Mutating a minibinder against a Bacteroidota repressor/NMN adenylyltransferase

The target is the bifunctional DNA-binding transcriptional repressor/NMN adenylyltransferase from Bacteroidota, possibly a single domain of it.

Target sequence: MDIKLPIKIGITGPESTGKTWLAEQLATYFKTDYTPEYAREYLLKLNRPYSYDDVIEIAKNQWEMINKQQTNNSKVLIYDTEMLVIYVWLIYKYKKCPQWIIDAFHNQSIDLYLLCYPDIEWNYDPLRENPDDRMELFNIYENELIKAKKNYIIVTQQLEQRFANVLNYLKNNYPYIF

Starting binder sequence: QARYQLSADPTEAEAAAMRFIRDEALANGIQVVGNPEDGFSFSLEEIERMMEVAREQGDEEALRLFEEMRARVLAAQ

Here is the predicted structure of the unmutated complex.
Amino acid sequence: MDIKLPIKIGITGPESTGKTWLAEQLATYFKTDYTPEYAREYLLKLNRPYSYDDVIEIAKNQWEMINKQQTNNSKVLIYDTEMLVIYVWLIYKYKKCPQWIIDAFHNQSIDLYLLCYPDIEWNYDPLRENPDDRMELFNIYENELIKAKKNYIIVTQQLEQRFANVLNYLKNNYPYIF
Amino acid sequence: QARYQLSADPTEAEAAAMRFIRDEALANGIQVVGNPEDGFSFSLEEIERMMEVAREQGDEEALRLFEEMRARVLAAQ
Repeated sequence: MDIKLPIKIGITGPESTGKTWLAEQLATYFKTDYTPEYAREYLLKLNRPYSYDDVIEIAKNQWEMINKQQTNNSKVLIYDTEMLVIYVWLIYKYKKCPQWIIDAFHNQSIDLYLLCYPDIEWNYDPLRENPDDRMELFNIYENELIKAKKNYIIVTQQLEQRFANVLNYLKNNYPYIF
Repeated sequence: QARYQLSADPTEAEAAAMRFIRDEALANGIQVVGNPEDGFSFSLEEIERMMEVAREQGDEEALRLFEEMRARVLAAQ
């Protein structure tokens, strides 16, 4: 049996669903880092409302970071969001998306998506736009993962239980990374 | 044992049924997994459990969809 290492885990889903927290917990547990969401740094430095072209710039940088491989001791690579988040962002807000971003989502080398369910109480997030549409967005995320034939699990429950459930899934399905 | 397989390009009705089944599975502590080799699927036992929930809630539309799904699994055995 050919064991693929490292296993690449992408954390995806609507805003305010605990994605970054989960990335931090997984990185700490596996004694590694995670690839951060580029949009946060970019938008925090922006002195104006963002535009479609800003999202394209974010997409280019996120894609570059995803293609950079971390080869330290870790049997796991963790990505705090990936190209699906950008695709959904562009389609939901602007009703259009360049083909290269669609292709990037289909071709990104992620082995397991952790799709975060919006069952965490909504909190302020300077990057968020509308808390009432989180379930609508979740359905879009899941449909796109299904259409693209991606391997995913739905991550639910509150923070600590959420992390424990992910670890249990990983132990059962990816025991060789422990 | 046959399973109900959701297609990669579901109809709007299939998508709505999938979302209902997903939410009921999550509410009952059942892990929902999408796997490219198996597709998105449910066992006969899972379908029958969701039929019981739909019946208790009086959700006749959901019950009708689950009955059709069950019939397809049984025909495949």

All structures and judgments about binding here are computed predictions, and none has been measured.

1. M18Y/F40Y is predicted to be beneficial and becomes the baseline. On the binder's first helix, M18 lies against target I146, whereas Y18 reaches target E142 and hydrogen-bonds to it. In a binder loop, F40 only grazes target E142 and Y152, but Y40 settles against I146 and Y152. Either the polar contact or the closer loop packing could account for the gain.

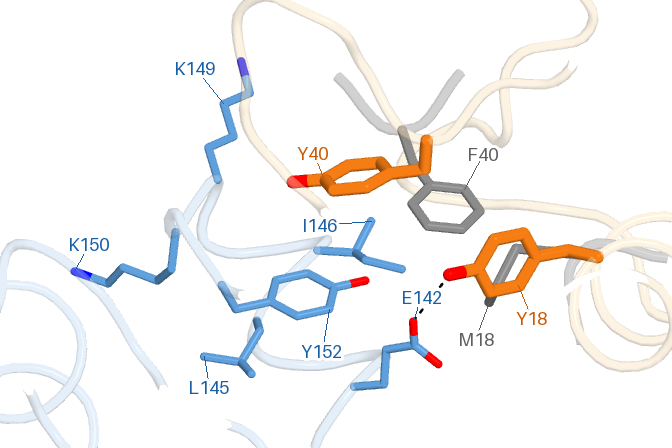
M18Y and F40Y near target E142, I146 and Y152, with old side chains in gray, new ones in orange and target residues in blue. Each close-up shows one of several predicted models, with close polar atoms joined by dashes; some don't hold up in repeat predictions, and the text doesn't count them.

2. With Y40I, the modelled interaction gets stronger, and the mutation is kept. The loop residue gives up target Y152 but stays against I146. A compact aliphatic group may fit this hydrophobic spot better while the binder carries Y18, though the contacts alone do not explain the improvement.

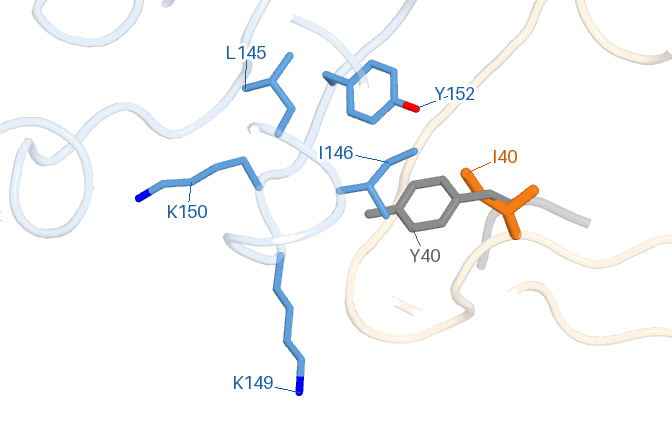
Y40I beside target L145, I146 and Y152.

3. D23W/G34I is predicted to be severely damaging, so the baseline stands. Binder D23, on the first helix, hydrogen-bonds to target Y117, and G34, on the first strand, pairs its backbone with target Y152. The mutant cannot be placed reliably on the target. Both mutations add hydrophobic bulk, and their effects cannot be separated.

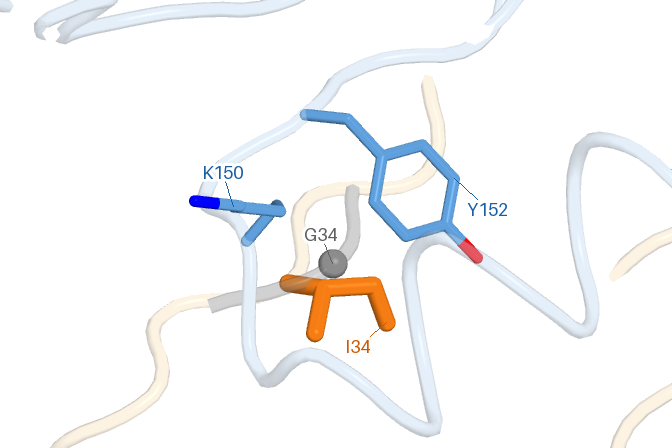
G34I next to target K150 and Y152.

4. R22Y/L26Y is predicted to diminish binding sharply and is dropped. In the baseline helix, R22 rests against target F138 and I154, hydrogen-bonds to N139 and forms a salt bridge with E142, while binder L26 covers target Y117, I154 and T156. No dependable arrangement emerges for the mutant. Losing the charge or accommodating rigid rings could each be responsible.

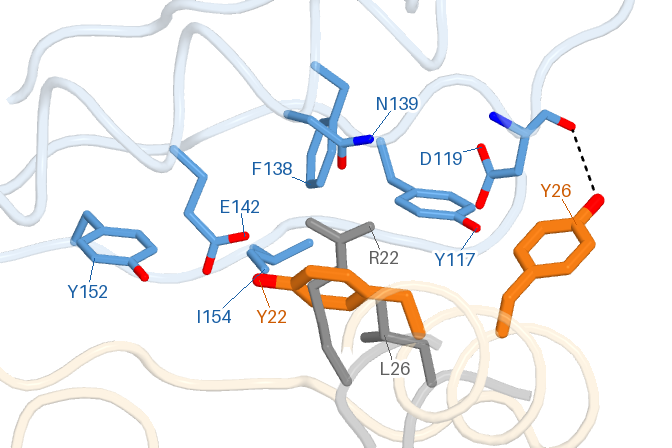
R22Y and L26Y among target Y117, F138, N139, E142 and I154.

5. Q31E/V32Y is predicted to be very harmful and is not kept. Binder loop residue 31 still touches target Y169, and strand residue 32 retains both its backbone hydrogen bond and its packing with target I154. The contacts therefore leave the loss unexplained, although a new negative charge or a large ring at the strand pairing might be costly.

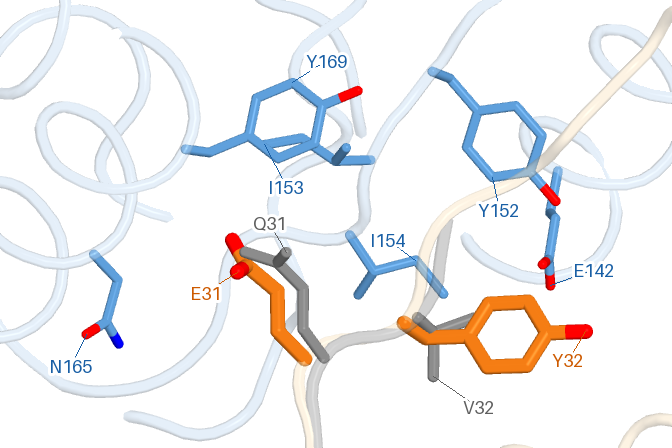
Q31E and V32Y with target I153, I154, N165 and Y169.

6. A15L/G34R is predicted to boost binding, and both mutations carry forward. Binder A15 has no lasting contact, but the longer L15 reaches from the helix to target N143. R34 preserves the backbone bond to target Y152 and adds side-chain packing that glycine cannot offer. Elsewhere, binder Y18 gains target I146, D23 loses its bond to target Y117, and L26 leaves target I154 and T156. The added packing seems to outweigh these losses.

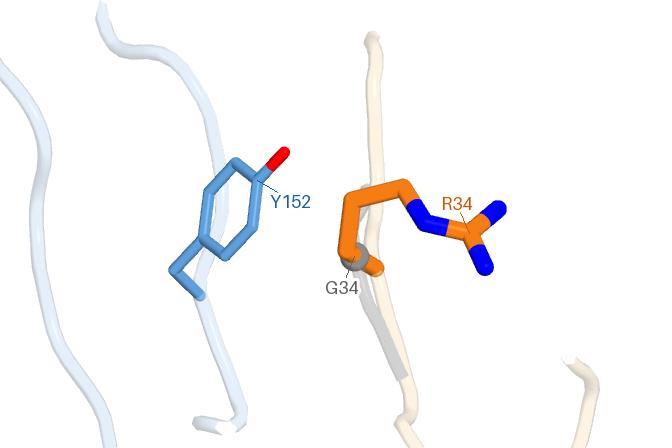
G34R alongside target Y152.

7. Under L26V/Q31F, the modelled interaction gets weaker, and the baseline is retained. Binder V26 keeps target Y117 and adds T156, while F31 lies against target I153, N165 and Y169, which Q31 only brushes. Binder D23 also regains its bond to Y117. Earlier in the helix, however, L15 and Y18 lose target N143 and I146 respectively, which may cost more than the local gains return.

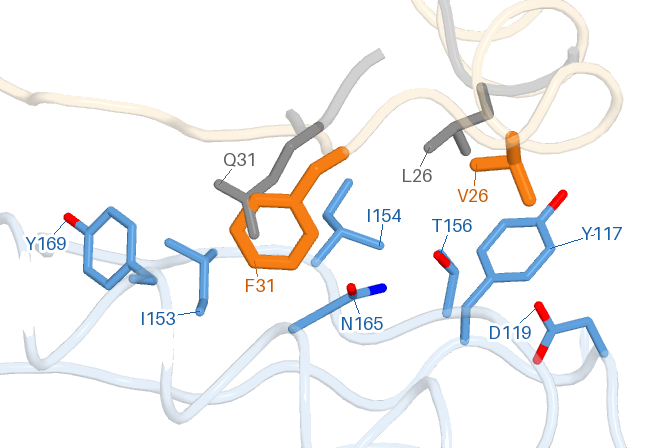
L26V and Q31F near target Y117, I153, T156, N165 and Y169.

8. R22L is predicted to be strongly deleterious and is discarded. The binder no longer has a well-defined placement, and here a single mutation is responsible. Leucine could offer hydrophobic surface to target F138 and I154, but it cannot replace arginine's hydrogen bond to N139 or salt bridge to E142. This suggests that the site needs a polar partner.

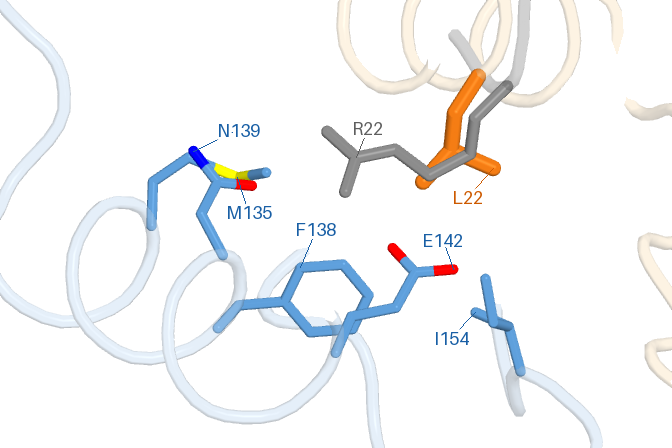
R22L facing target F138, N139, E142 and I154.

9. R22N/R34V is predicted to be neutral, leaving the baseline in place. Binder N22 reduces the arginine network to a hydrogen bond with target E142, and V34 engages target Y152 much as R34 does. Binder L15 gains target I146 and K147, and R19 bonds to target N143, while Y18 loses target E142 and I40 loses target I146. A positive charge at position 22 is thus dispensable in this combination, perhaps because other helix contacts compensate.

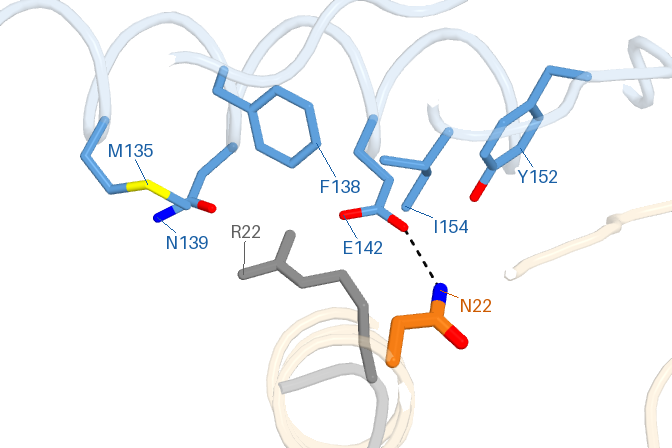
R22N with target F138, N139, E142 and Y152.

10. L26A is predicted to be harmful and is not adopted. The smaller helix residue still meets target Y117, adds T156 and makes a backbone hydrogen bond to Q157. Binder D23 and Q31 gain bonds to target Y117 and the I154 backbone, respectively. Yet binder L15 leaves target N143, and both Y18 and I40 leave target I146, suggesting that coverage of this target helix matters more than the added hydrogen bonds.

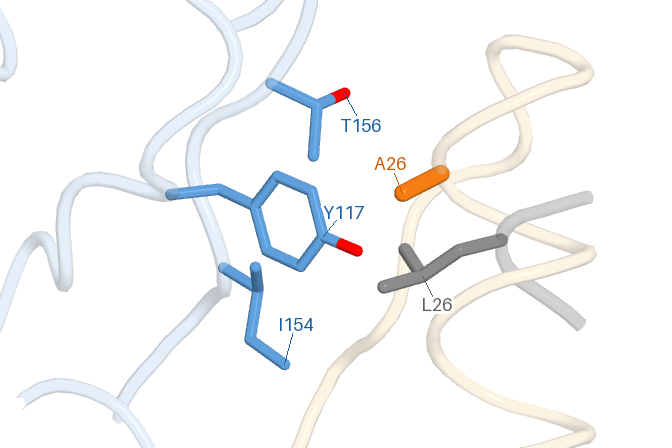
L26A beside target Y117, I154 and T156.

11. For R22K/I40E, the modelled interaction gets much weaker, so neither mutation stays. The mutant's position on the target is too uncertain to read contacts from. Lysine keeps the charge at binder position 22 but lacks arginine's broad hydrogen-bonding group, and E40 puts a carboxylate where isoleucine meets the hydrophobic target I146. Either could contribute.

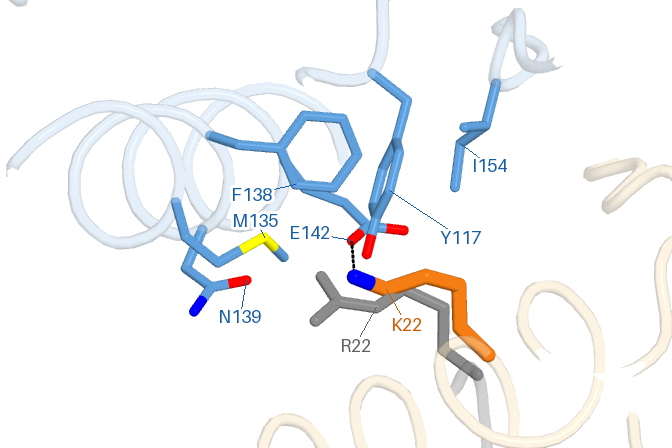
R22K among target Y117, F138, N139, E142 and I154.

12. P10V/R22K is predicted to be highly damaging and is set aside. Binder P10 sits against target K147, whereas V10 only skims I146. K22 keeps the hydrogen bond to target N139, the salt bridge to E142 and contact with I154, but loses F138. Extra packing by binder L15 and L26 does not rescue the mutant. The cost may come from losing proline's rigidity in the loop, arginine's shape, or both.

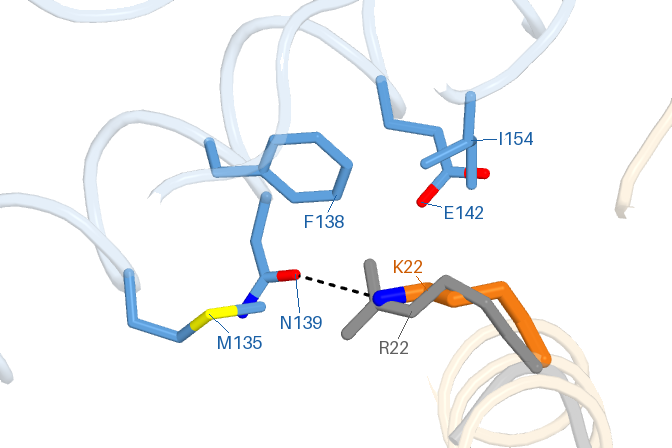
R22K near target M135, F138, N139 and E142.

13. P10D/V32F is predicted to diminish binding greatly, and the baseline holds. The binder shifts, with D10 losing target K147 and F32 losing both the backbone bond and the packing at target I154. Binder V33, L15 and Y18 also shed contacts, although D23 and L26 gain some. Together with mutant 5, this hints that position 32 is poorly suited to an aromatic ring, but neither mutant isolates it.

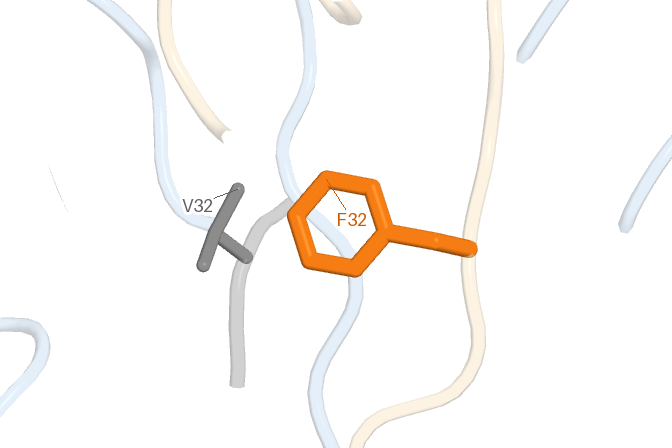
V32F with the old binder laid onto the new pose, and no target residue close enough to be drawn.

14. R34S/P36Y is predicted to be deleterious and goes no further. Binder S34 maintains the backbone pairing and packing with target Y152. In the following loop, P36 touches target K149, K150 and N151, while Y36 rests on K149 and bonds to N151 through its backbone. Binder D23 and L26 gain contacts, but L15 loses target N143 and Y18 loses target I146, a possibly costly trade resembling mutants 7 and 10.

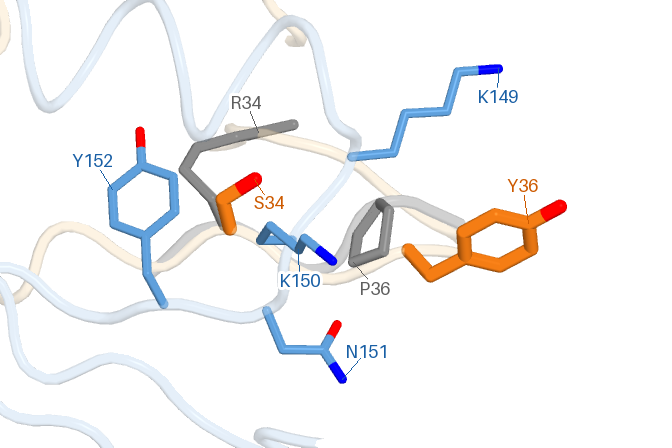
R34S and P36Y along target K149, K150, N151 and Y152.

15. Y18M/I40Y is predicted to be highly advantageous and becomes the baseline. Binder M18 gives up tyrosine's hydrogen bonds to target E142 and Y152 but remains against I146. Y40 also keeps I146, adds target K149 and hydrogen-bonds to the K150 backbone. Binder L6 and S7 now engage K149 and L15 reaches I146, while R19 loses target N139 and P36 loses K149 and K150. Since isoleucine is preferred at position 40 in mutant 2, tyrosine's value seems to depend on its surroundings, and flexible M18 may leave it more room.

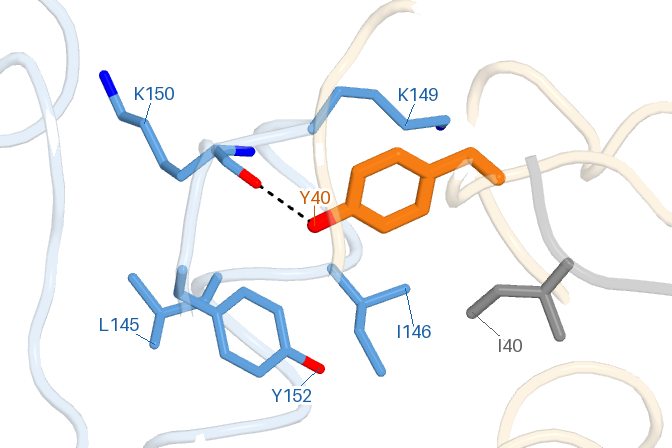
I40Y beside target I146, K149, K150 and Y152.

16. With V32G/Y40W, the modelled interaction gets far weaker, and the pair is rejected. Binder G32 loses the backbone bond to target I154 and makes only glancing contact. W40 meets target Y152 in place of I146, K149 and K150. Binder R34 also loses its backbone pairing, and L6 and S7 release K149, despite new contacts from R19 and Q31. Both strand and loop are disturbed, so neither mutation can be singled out.

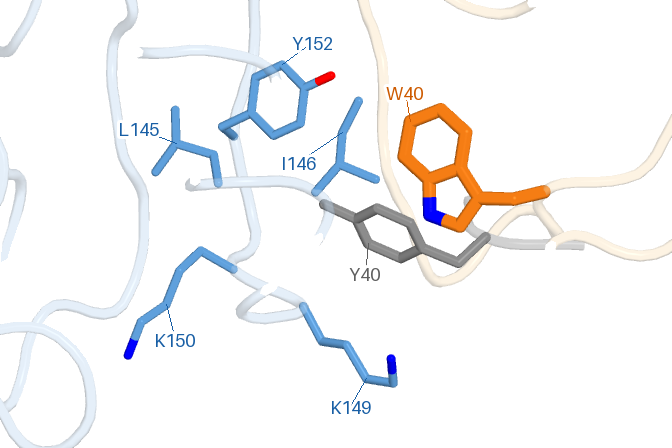
Y40W near target I146, K149, K150 and Y152.

17. P36L is predicted to be tolerated, with no clear gain, and the baseline is unchanged. Binder P36 contacts target N151, whereas L36 just grazes K149. The neighbouring binder N35 takes over at N151 and R19 regains target N139, which may explain why this loop mutation matters little.

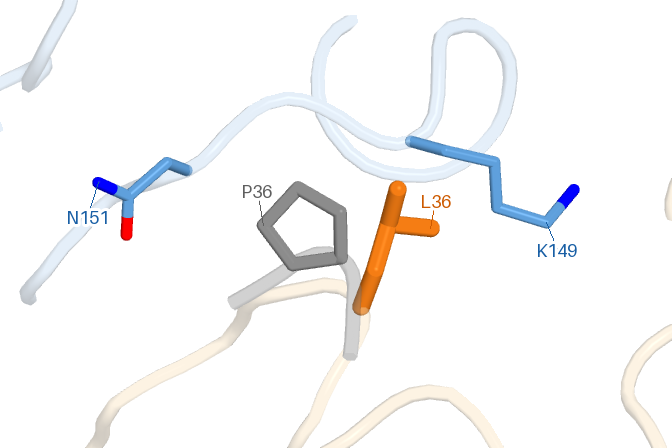
P36L next to target K149 and N151.

The best design is mutant 15, which differs from the start by A15L/G34R/F40Y. It is predicted to bind much better than the starting binder, and its interface is modelled with confidence.

Final binder sequence: QARYQLSADPTEAELAAMRFIRDEALANGIQVVRNPEDGYSFSLEEIERMMEVAREQGDEEALRLFEEMRARVLAAQ

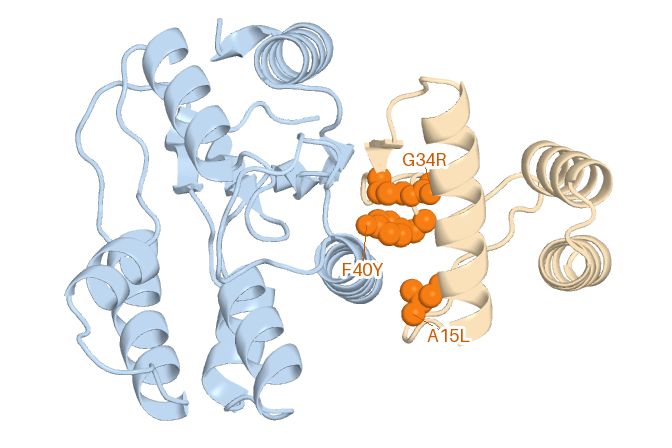
The final complex, with the target in pale blue, the binder in pale orange and side chains that differ from the start as orange spheres.

The predictions favor a binder strand that pairs with the target's strand, using the backbones of positions 32 and 34 to meet target I154 and Y152, with V33 against target I153 and Y169. Valine is the safest choice at 32, since every mutant carrying glycine or an aromatic there fares much worse, though always with a second mutation. Position 34 keeps its pairing as arginine, valine or serine.

On the binder helix, they favor R22, which combines packing on target F138 and I154 with polar bonds to N139 and E142. Leucine is to be avoided there, lysine and tyrosine fare badly in the pairs tried, and asparagine is tolerated alongside V34. Around target N143 and I146, the preferred combination is hydrophobic L15 and M18 with Y40, whose hydroxyl can reach the target K150 backbone. Binder P10 and L26 are best retained, while position 36 accepts leucine. Above all, the predictions discourage gaining contacts near target Y117 and T156 at the expense of those around N143 and I146.